Designing a minibinder against a DUF6968 domain

How can a small helical protein grip a surface where greasy side chains, charged groups and bare strand backbone lie close together? Covering hydrocarbon is usually favorable, but polar groups pay a price for leaving water. That is the problem posed by this site on a DUF6968 domain-containing protein from Streptomycetaceae. All structures and binding effects here, however plausible, are computed predictions rather than measurements.

Target: MPELGQVIARRELTSTAADGSTHPVVLEVGMPVQVPAEGGDWYCPCRISGRAGSVERVTAIWGVDSWQALLLALSLFPAELGYGRAPELSWNGGADLALWPDPARYGDDQSDEGGRQQTEARPD

Starting 81-residue binder: NKELSEAEKEFFIIVESLIDVLEKYHEAKEKGEDTSELKEEFKKLFERLSSVFFENKLNSELVKLFFVNAELHFRKIMASN

The predicted pose of the binder on its target:
């Protein structure tokens, strides 16, 4: 049975119940673990805590190396909570939980007004 | 714009089942228990996952990431005996 181990990434989200009360929902990723048995496969433990209607447990996300295991564990959260699948959750007061990289989320969006200011490229 | 299509929703439901089966498979192997039923369950889930993936031409980065991982595990598990 996997243990979370050393937590290497954590995000606290806010869940808003139907009556308007709020409580934390916590996402945690632990240090990837290489199984000592034959094969040497890796898993990355992760957990979602405090979400209503969910069983709170550590989930092991398997990969062929620590890179893949970690990437998939991080990717599980947008798969489970993104895309409107967790409308009760917010982060930093907003509905965008920022669980998957999106350059527009972190960039300056003033380019919309100057949308024709692109650098030249040779069309062929 | 940020919502999953119905096919993508089904894809991720199957992925959740595959994650659970994979965990049970590794626990059974660690305990030296028989894995034949878990391998058959994994095969059936992976076949469903493949059908959803290819029939609907799913192409998002996140979907492809999980599909490639599932395929790697399928090949490894089926080759183990």

Mutations always refer to the binder. Each candidate is made from, and compared with, the best design so far, called the parent.

1. Binder Lys29, in helix 1, has no steady target contact. Is the p.Lys29His candidate predicted to bind more strongly? No, it appears to bind more weakly. His29 hydrogen-bonds to target Glu38, but binder Glu30 now lies near that same acid, and binder Leu62 loses target Trp100. Repulsion and lost packing may outweigh the new bond.

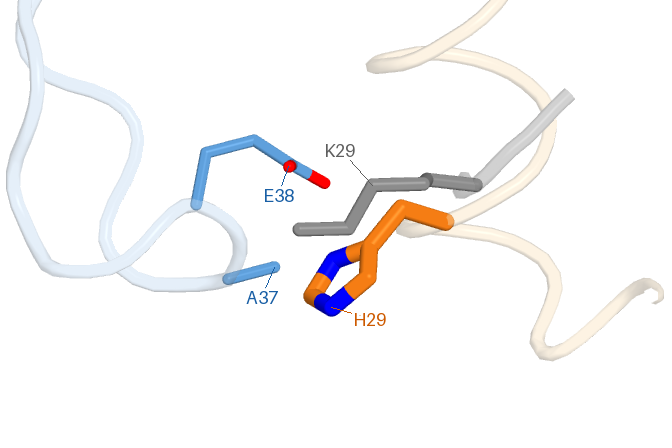
The p.Lys29His site beside target Ala37 and Glu38, with the old side chain gray, the new one orange and target residues blue. Each close-up shows one of several predicted models, with close polar atoms joined by dashes; only those that persist from model to model count as bonds in the text.

2. Binder Glu23 (helix 1) and Lys76 (helix 3) form salt bridges with target Arg57 and Asp41, respectively, while binder Leu72 rests against target Val64. Should we expect p.Glu23Pro, p.Leu72Thr and p.Lys76Arg to leave binding intact, or change it? The prediction is a large change for the worse, with no reliable placement on the target. Proline may disrupt helix 1, though its effect is not isolated.

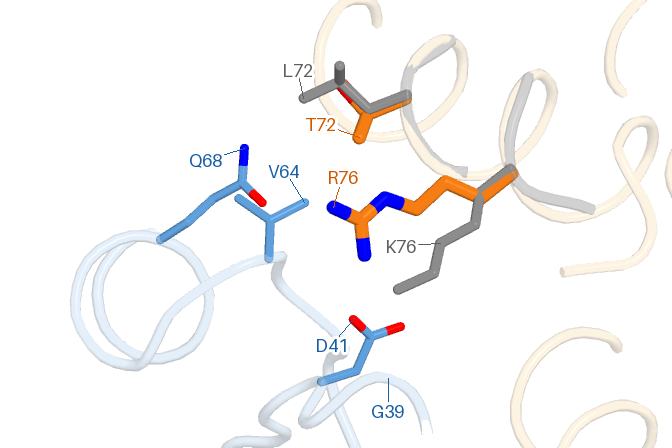
The p.Lys76Arg and p.Leu72Thr sites, overlaid on the parent's pose, with target Asp41, Val64 and Gln68.

3. Binder Glu16 pairs with target Arg85 but lies near target Glu80, and binder Asp20 pairs with target Arg57. In helix 3, Asn69 hydrogen-bonds to the target's Trp62 backbone and Gln68. Do p.Glu16Ile, p.Asp20Val and p.Asn69Val reduce affinity? Yes, predicted affinity falls sharply, and the binding mode becomes uncertain. None of these hydrocarbon side chains can replace a polar bond, which may explain their joint cost.

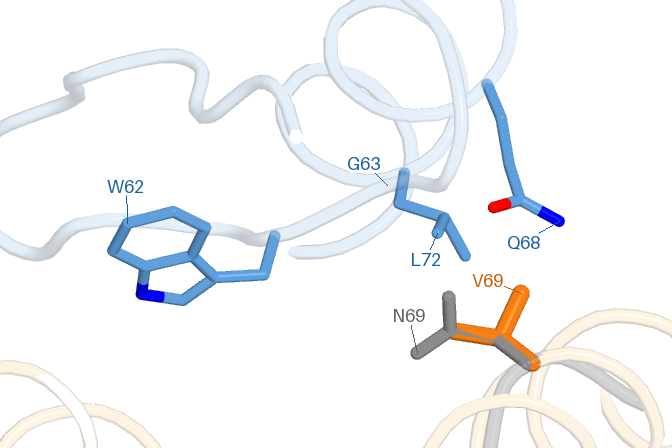
The p.Asn69Val site, overlaid on the parent's pose, with target Trp62, Gln68 and Leu72.

4. Binder Ile19, in helix 1, lies against Ile61 on a target strand. Does p.Ile19Val make a better or a worse binder? A worse one, by prediction, with no dependable docking position. Valine is one carbon smaller and may leave a gap.

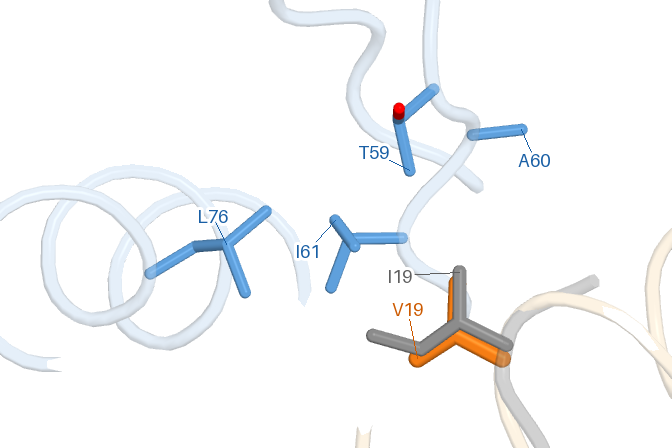
The p.Ile19Val site with target Thr59, Ala60, Ile61 and Leu76.

5. Binder Glu3 grazes target Tyr83, Asn69 bonds to the target's Trp62 backbone and Gln68, and binder Lys76 pairs with target Asp41. In the model, do p.Glu3Ser, p.Asn69Gln and p.Lys76Glu tighten or loosen the complex? They loosen it, leaving its geometry unsettled. An acid facing target Asp41 or an overlong amide at position 69 could each contribute.

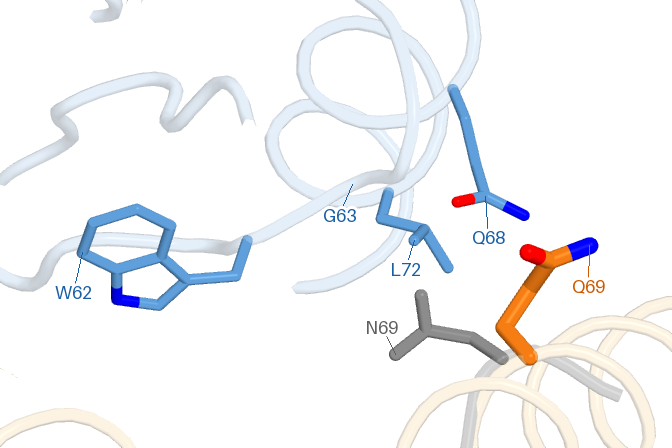
The p.Asn69Gln site, overlaid on the parent's pose, with target Trp62, Gly63 and Gln68.

6. Binder Leu62, in helix 3, nestles among target Ser75, Pro78, Ala79, Tyr83 and Trp100. Is the p.Leu62Pro candidate predicted to bind more strongly? No, it appears to bind far more weakly, and no convincing complex emerges. Proline probably fills this pocket poorly and may distort the helix.

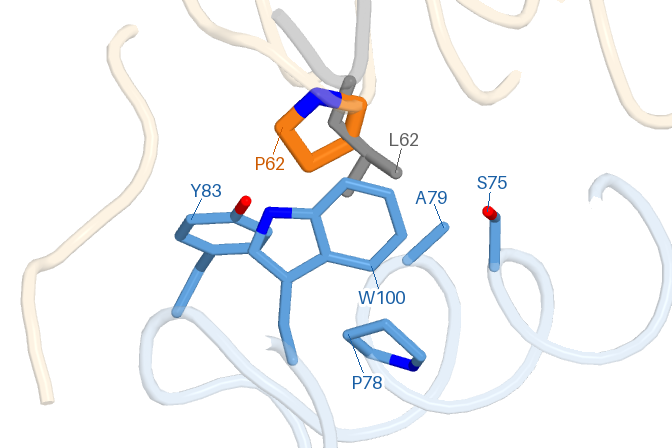
The p.Leu62Pro site with target Ser75, Pro78, Ala79, Tyr83 and Trp100.

7. Should we expect p.Leu62Val, in that same pocket, to preserve binding or change it? Change it for the worse, the model suggests, again without a trustworthy arrangement. Valine is hydrophobic but shorter than leucine, so reach and shape seem to matter too.

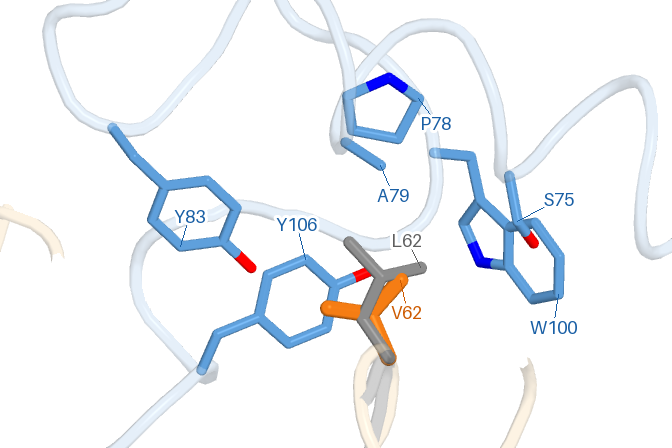
The p.Leu62Val site with target Ser75, Pro78, Ala79, Tyr83 and Trp100.

8. Binder His73, in helix 3, leans on target Trp62 and hydrogen-bonds to its backbone. Does p.His73Gln reduce affinity? No, predicted affinity rises greatly, and this candidate becomes the parent. Gln73 only brushes target Trp62, Gly63 and Val64, and binder Asn69 loses its bond to target Gln68. The contacts do not explain the gain.

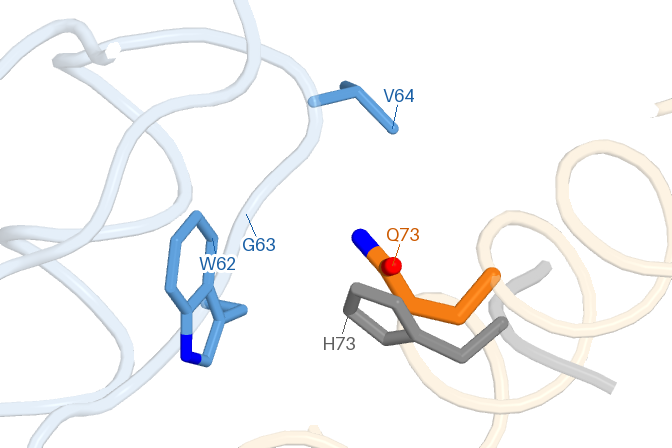
The p.His73Gln site with target Trp62, Gly63 and Val64.

9. Binder Leu72, in helix 3, touches Val64 on a target loop. Does p.Leu72Gln yield a better or a worse binder? A better one, by prediction, and it is carried forward. Gln72 keeps the Val64 contact and hydrogen-bonds to target Gln68, as binder Asn69 does once more. A hydrocarbon stem with a polar tip seems to suit this mixed patch.

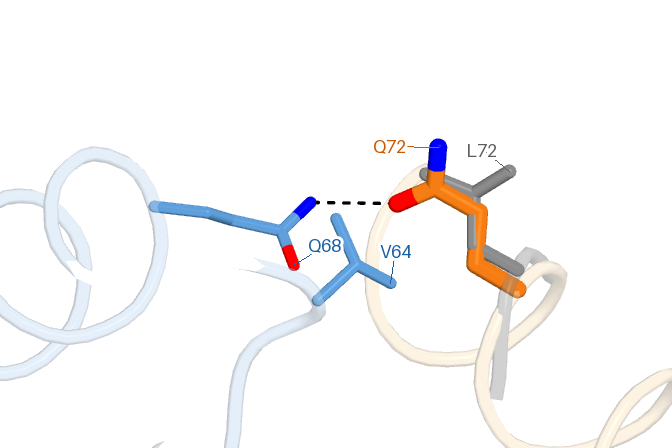
The p.Leu72Gln site with target Val64 and Gln68.

10. In the binder's N-terminal loop, Lys2 skims target Tyr83, and Leu4 rests on target Tyr83 and Arg85. Binder Lys76 pairs with target Asp41. Do p.Lys2Arg, p.Leu4Met and p.Lys76Arg tighten or loosen the modelled complex? Neither, so the parent stays. Arg2 settles against Tyr83, while Met4 and Arg76 keep the old partners, consistent with their similar chemistry.

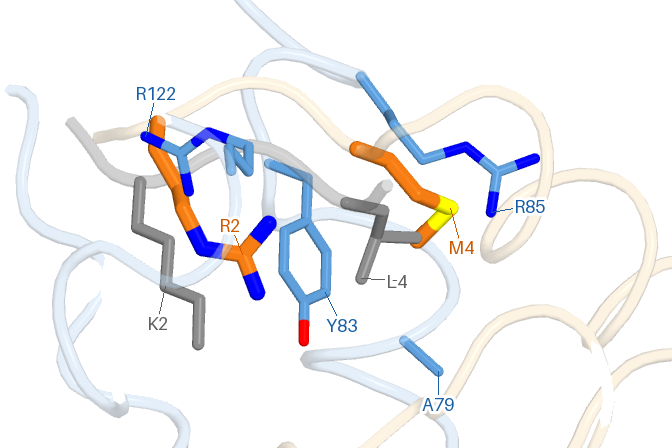
The p.Leu4Met and p.Lys2Arg sites with target Ala79, Tyr83 and Arg85.

11. Binder Asn1 just reaches target Asp102. In helix 1, Leu22 lies on target Trp62 and Glu23 pairs with target Arg57. Is a candidate with p.Asn1Ser, p.Leu22Lys and p.Glu23Asn predicted to bind more strongly? Yes, and it becomes the parent. Ser1 grazes target Tyr83. Lys22 keeps the Trp62 contact and adds a salt bridge to target Glu38, while Asn23 hydrogen-bonds to the target's Trp62 and Ala60 backbone. Binder Gln73 gains a bond to target Asp41. Together, these bonds apparently outweigh the loss of the Arg57 bridges from binder positions 20 and 23.

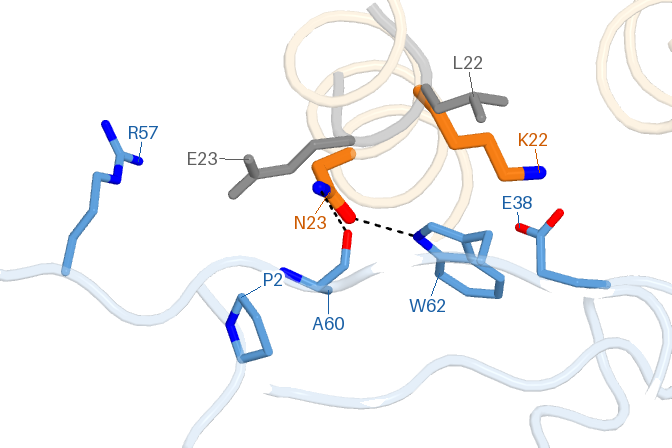
The p.Glu23Asn and p.Leu22Lys sites with target Glu38, Arg57, Ala60 and Trp62.

12. Binder Leu4 still rests on target Tyr83 and Arg85. Should we expect p.Leu4Met alone to alter binding? No, predicted binding is comparable, and the parent stays. Met4 touches the same residues, suggesting that this loop accepts either hydrophobic shape.

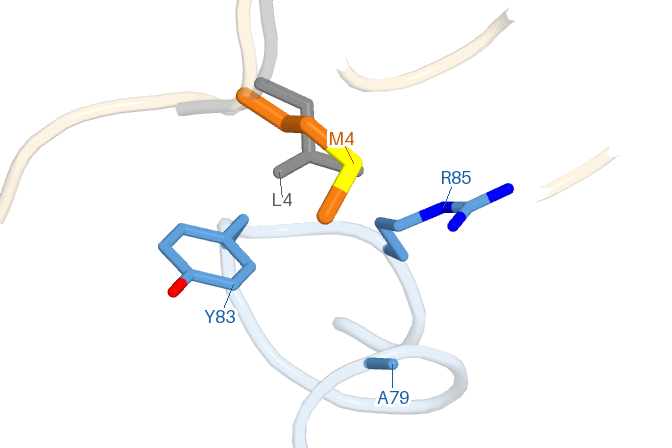
The p.Leu4Met site with target Ala79, Tyr83 and Arg85.

13. Binder Leu65, in helix 3, meets Leu71 and Leu72 on a target helix. Does p.Leu65His reduce affinity? Yes, computed affinity drops steeply. His65 retains only the Leu71 contact. A flat, polar ring is probably a poor match for this greasy surface.

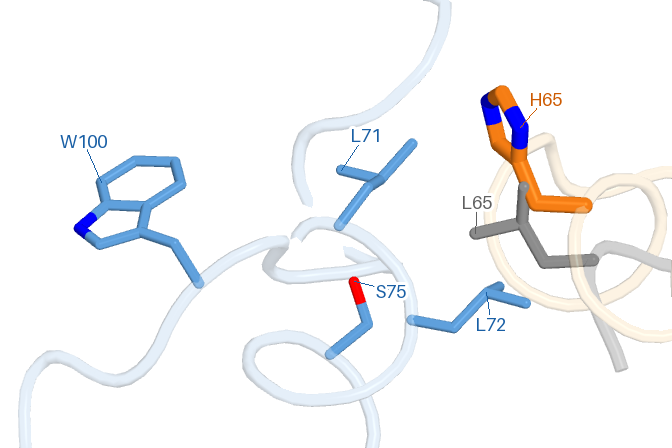
The p.Leu65His site with target Leu71, Leu72, Ser75 and Trp100.

14. Binder His26, in helix 1, hydrogen-bonds to target Glu38 and touches target Trp62. Binder Glu16 and Phe53 (helix 2) now have no steady target partners. Do p.Glu16Arg, p.His26Ala and p.Phe53Lys make a better or a worse binder? A much worse one is predicted. Arg16 touches target Glu80, Ala26 keeps only Trp62, and Lys53 has no steady partner. The binder shifts, drawing its Leu62 off target Ser75 and Ala79. Losing the Glu38 bond or disturbing the binder's own fold could be responsible.

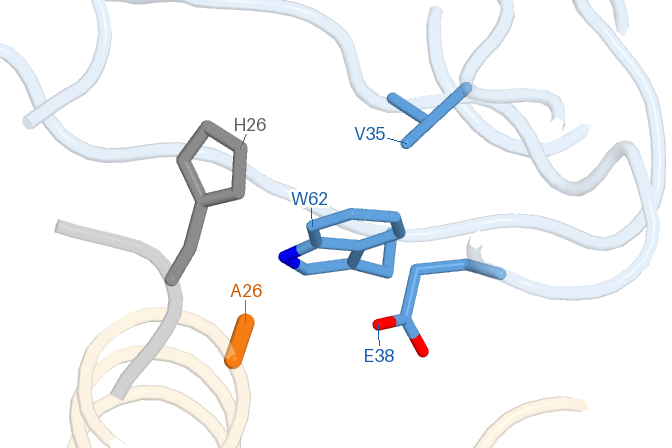
The p.His26Ala site with target Val35, Glu38 and Trp62.

15. Binder Phe66, in helix 3, spans target Leu72, Ser75 and Leu76. In the model, does p.Phe66Leu tighten or loosen the complex? It loosens it. Leu66 reaches only target Leu76, and the binder moves, gaining contacts elsewhere but pulling its Leu62 from target Ala79, Tyr83 and Trp100. The broad ring seems to help seat the helix.

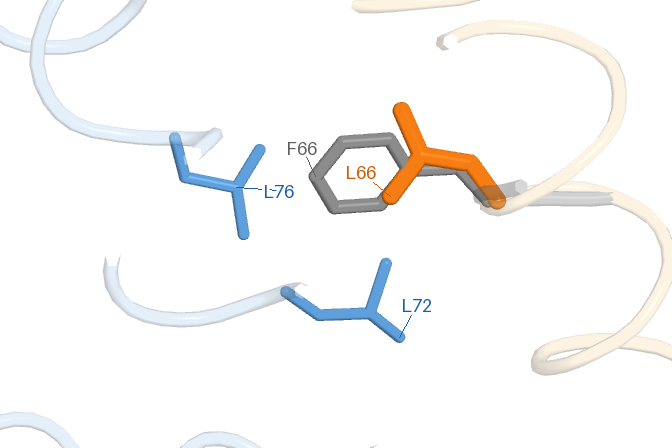
The p.Phe66Leu site, with the parent overlaid on the new pose, beside target Leu72 and Leu76.

16. Binder Glu27 lightly touches target Met1, binder Lys29 skirts target Ala37 and Glu38, and binder Leu62 fills its pocket. Is a candidate with p.Glu27Ala, p.Lys29Glu and p.Leu62Met predicted to bind more strongly? No, far more weakly. Ala27 has no steady partner, and Glu29 sits near target Glu38. In a shifted pose, Met62 meets target Ser75, Pro101 and Tyr106, leaving most of the pocket. Charge repulsion and poorer fit may both contribute.

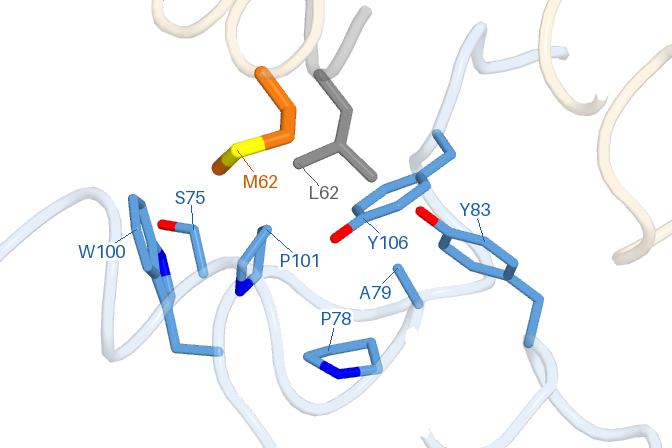
The p.Leu62Met site with target Ser75, Ala79, Trp100, Pro101 and Tyr106.

17. Binder Lys22 pairs with target Glu38 and lies across target Trp62. Should we expect p.Lys22Ala to leave binding intact, or change it? The prediction is a change for the worse. Ala22 reaches neither partner, and binder Asn23 and Gln73 lose their bonds to target Trp62 and Asp41, respectively. Although binder Lys29 takes over the Glu38 bridge, Lys22 appears to support more than one charge pair.

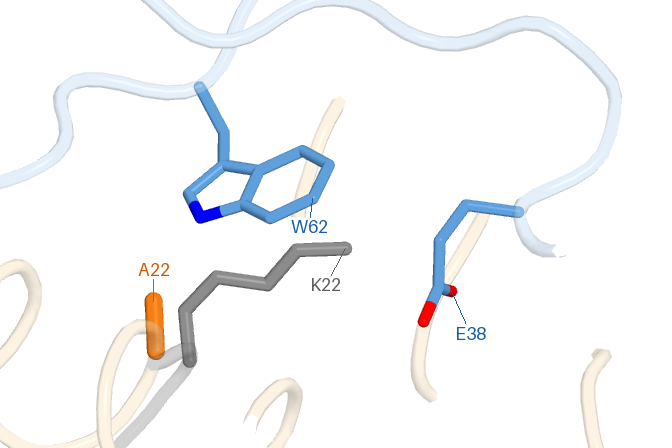
The p.Lys22Ala site with target Glu38 and Trp62.

The best design is candidate 11, which carries p.Asn1Ser, p.Leu22Lys, p.Glu23Asn, p.Leu72Gln and p.His73Gln. It is predicted to bind far better than the starting design, through a confidently modelled interface.

Final binder: SKELSEAEKEFFIIVESLIDVKNKYHEAKEKGEDTSELKEEFKKLFERLSSVFFENKLNSELVKLFFVNAEQQFRKIMASN

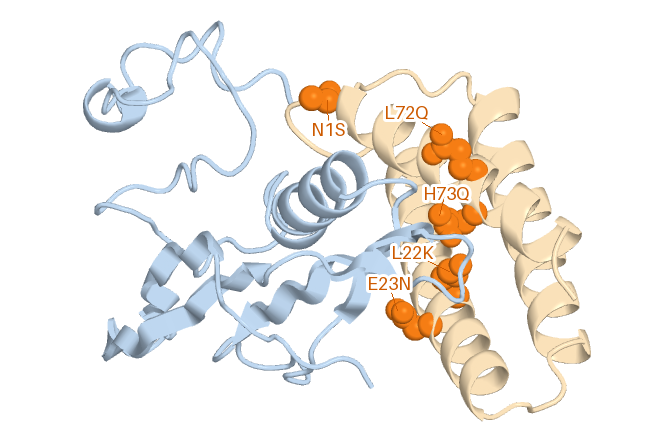
The whole final complex, with the target pale blue, the binder pale orange and side chains that differ from the start as orange spheres.

What does this target want? Along its helical face, the predictions favor closely fitted hydrophobic side chains: binder Leu62 in the pocket by target Trp100, with Leu65 and Phe66 over the target's leucines. Binder Ile19 suits target Ile61, and position 4 accepts leucine or methionine.

Around the target's strands and loops, they favor polar partners. Binder Lys22 and His26 engage target Glu38 while covering Trp62, and binder Asn23 and Asn69 bond to strand backbone. Binder Gln72 meets target Gln68, while binder Gln73 and a positive charge at 76 meet target Asp41.

The predictions discourage shrinking the hydrophobic anchors or Lys22, and placing histidine at 65 or 73. Less certainly, since other mutations came with them, they also discourage proline within helix 1 and acids facing target Glu38 or Asp41.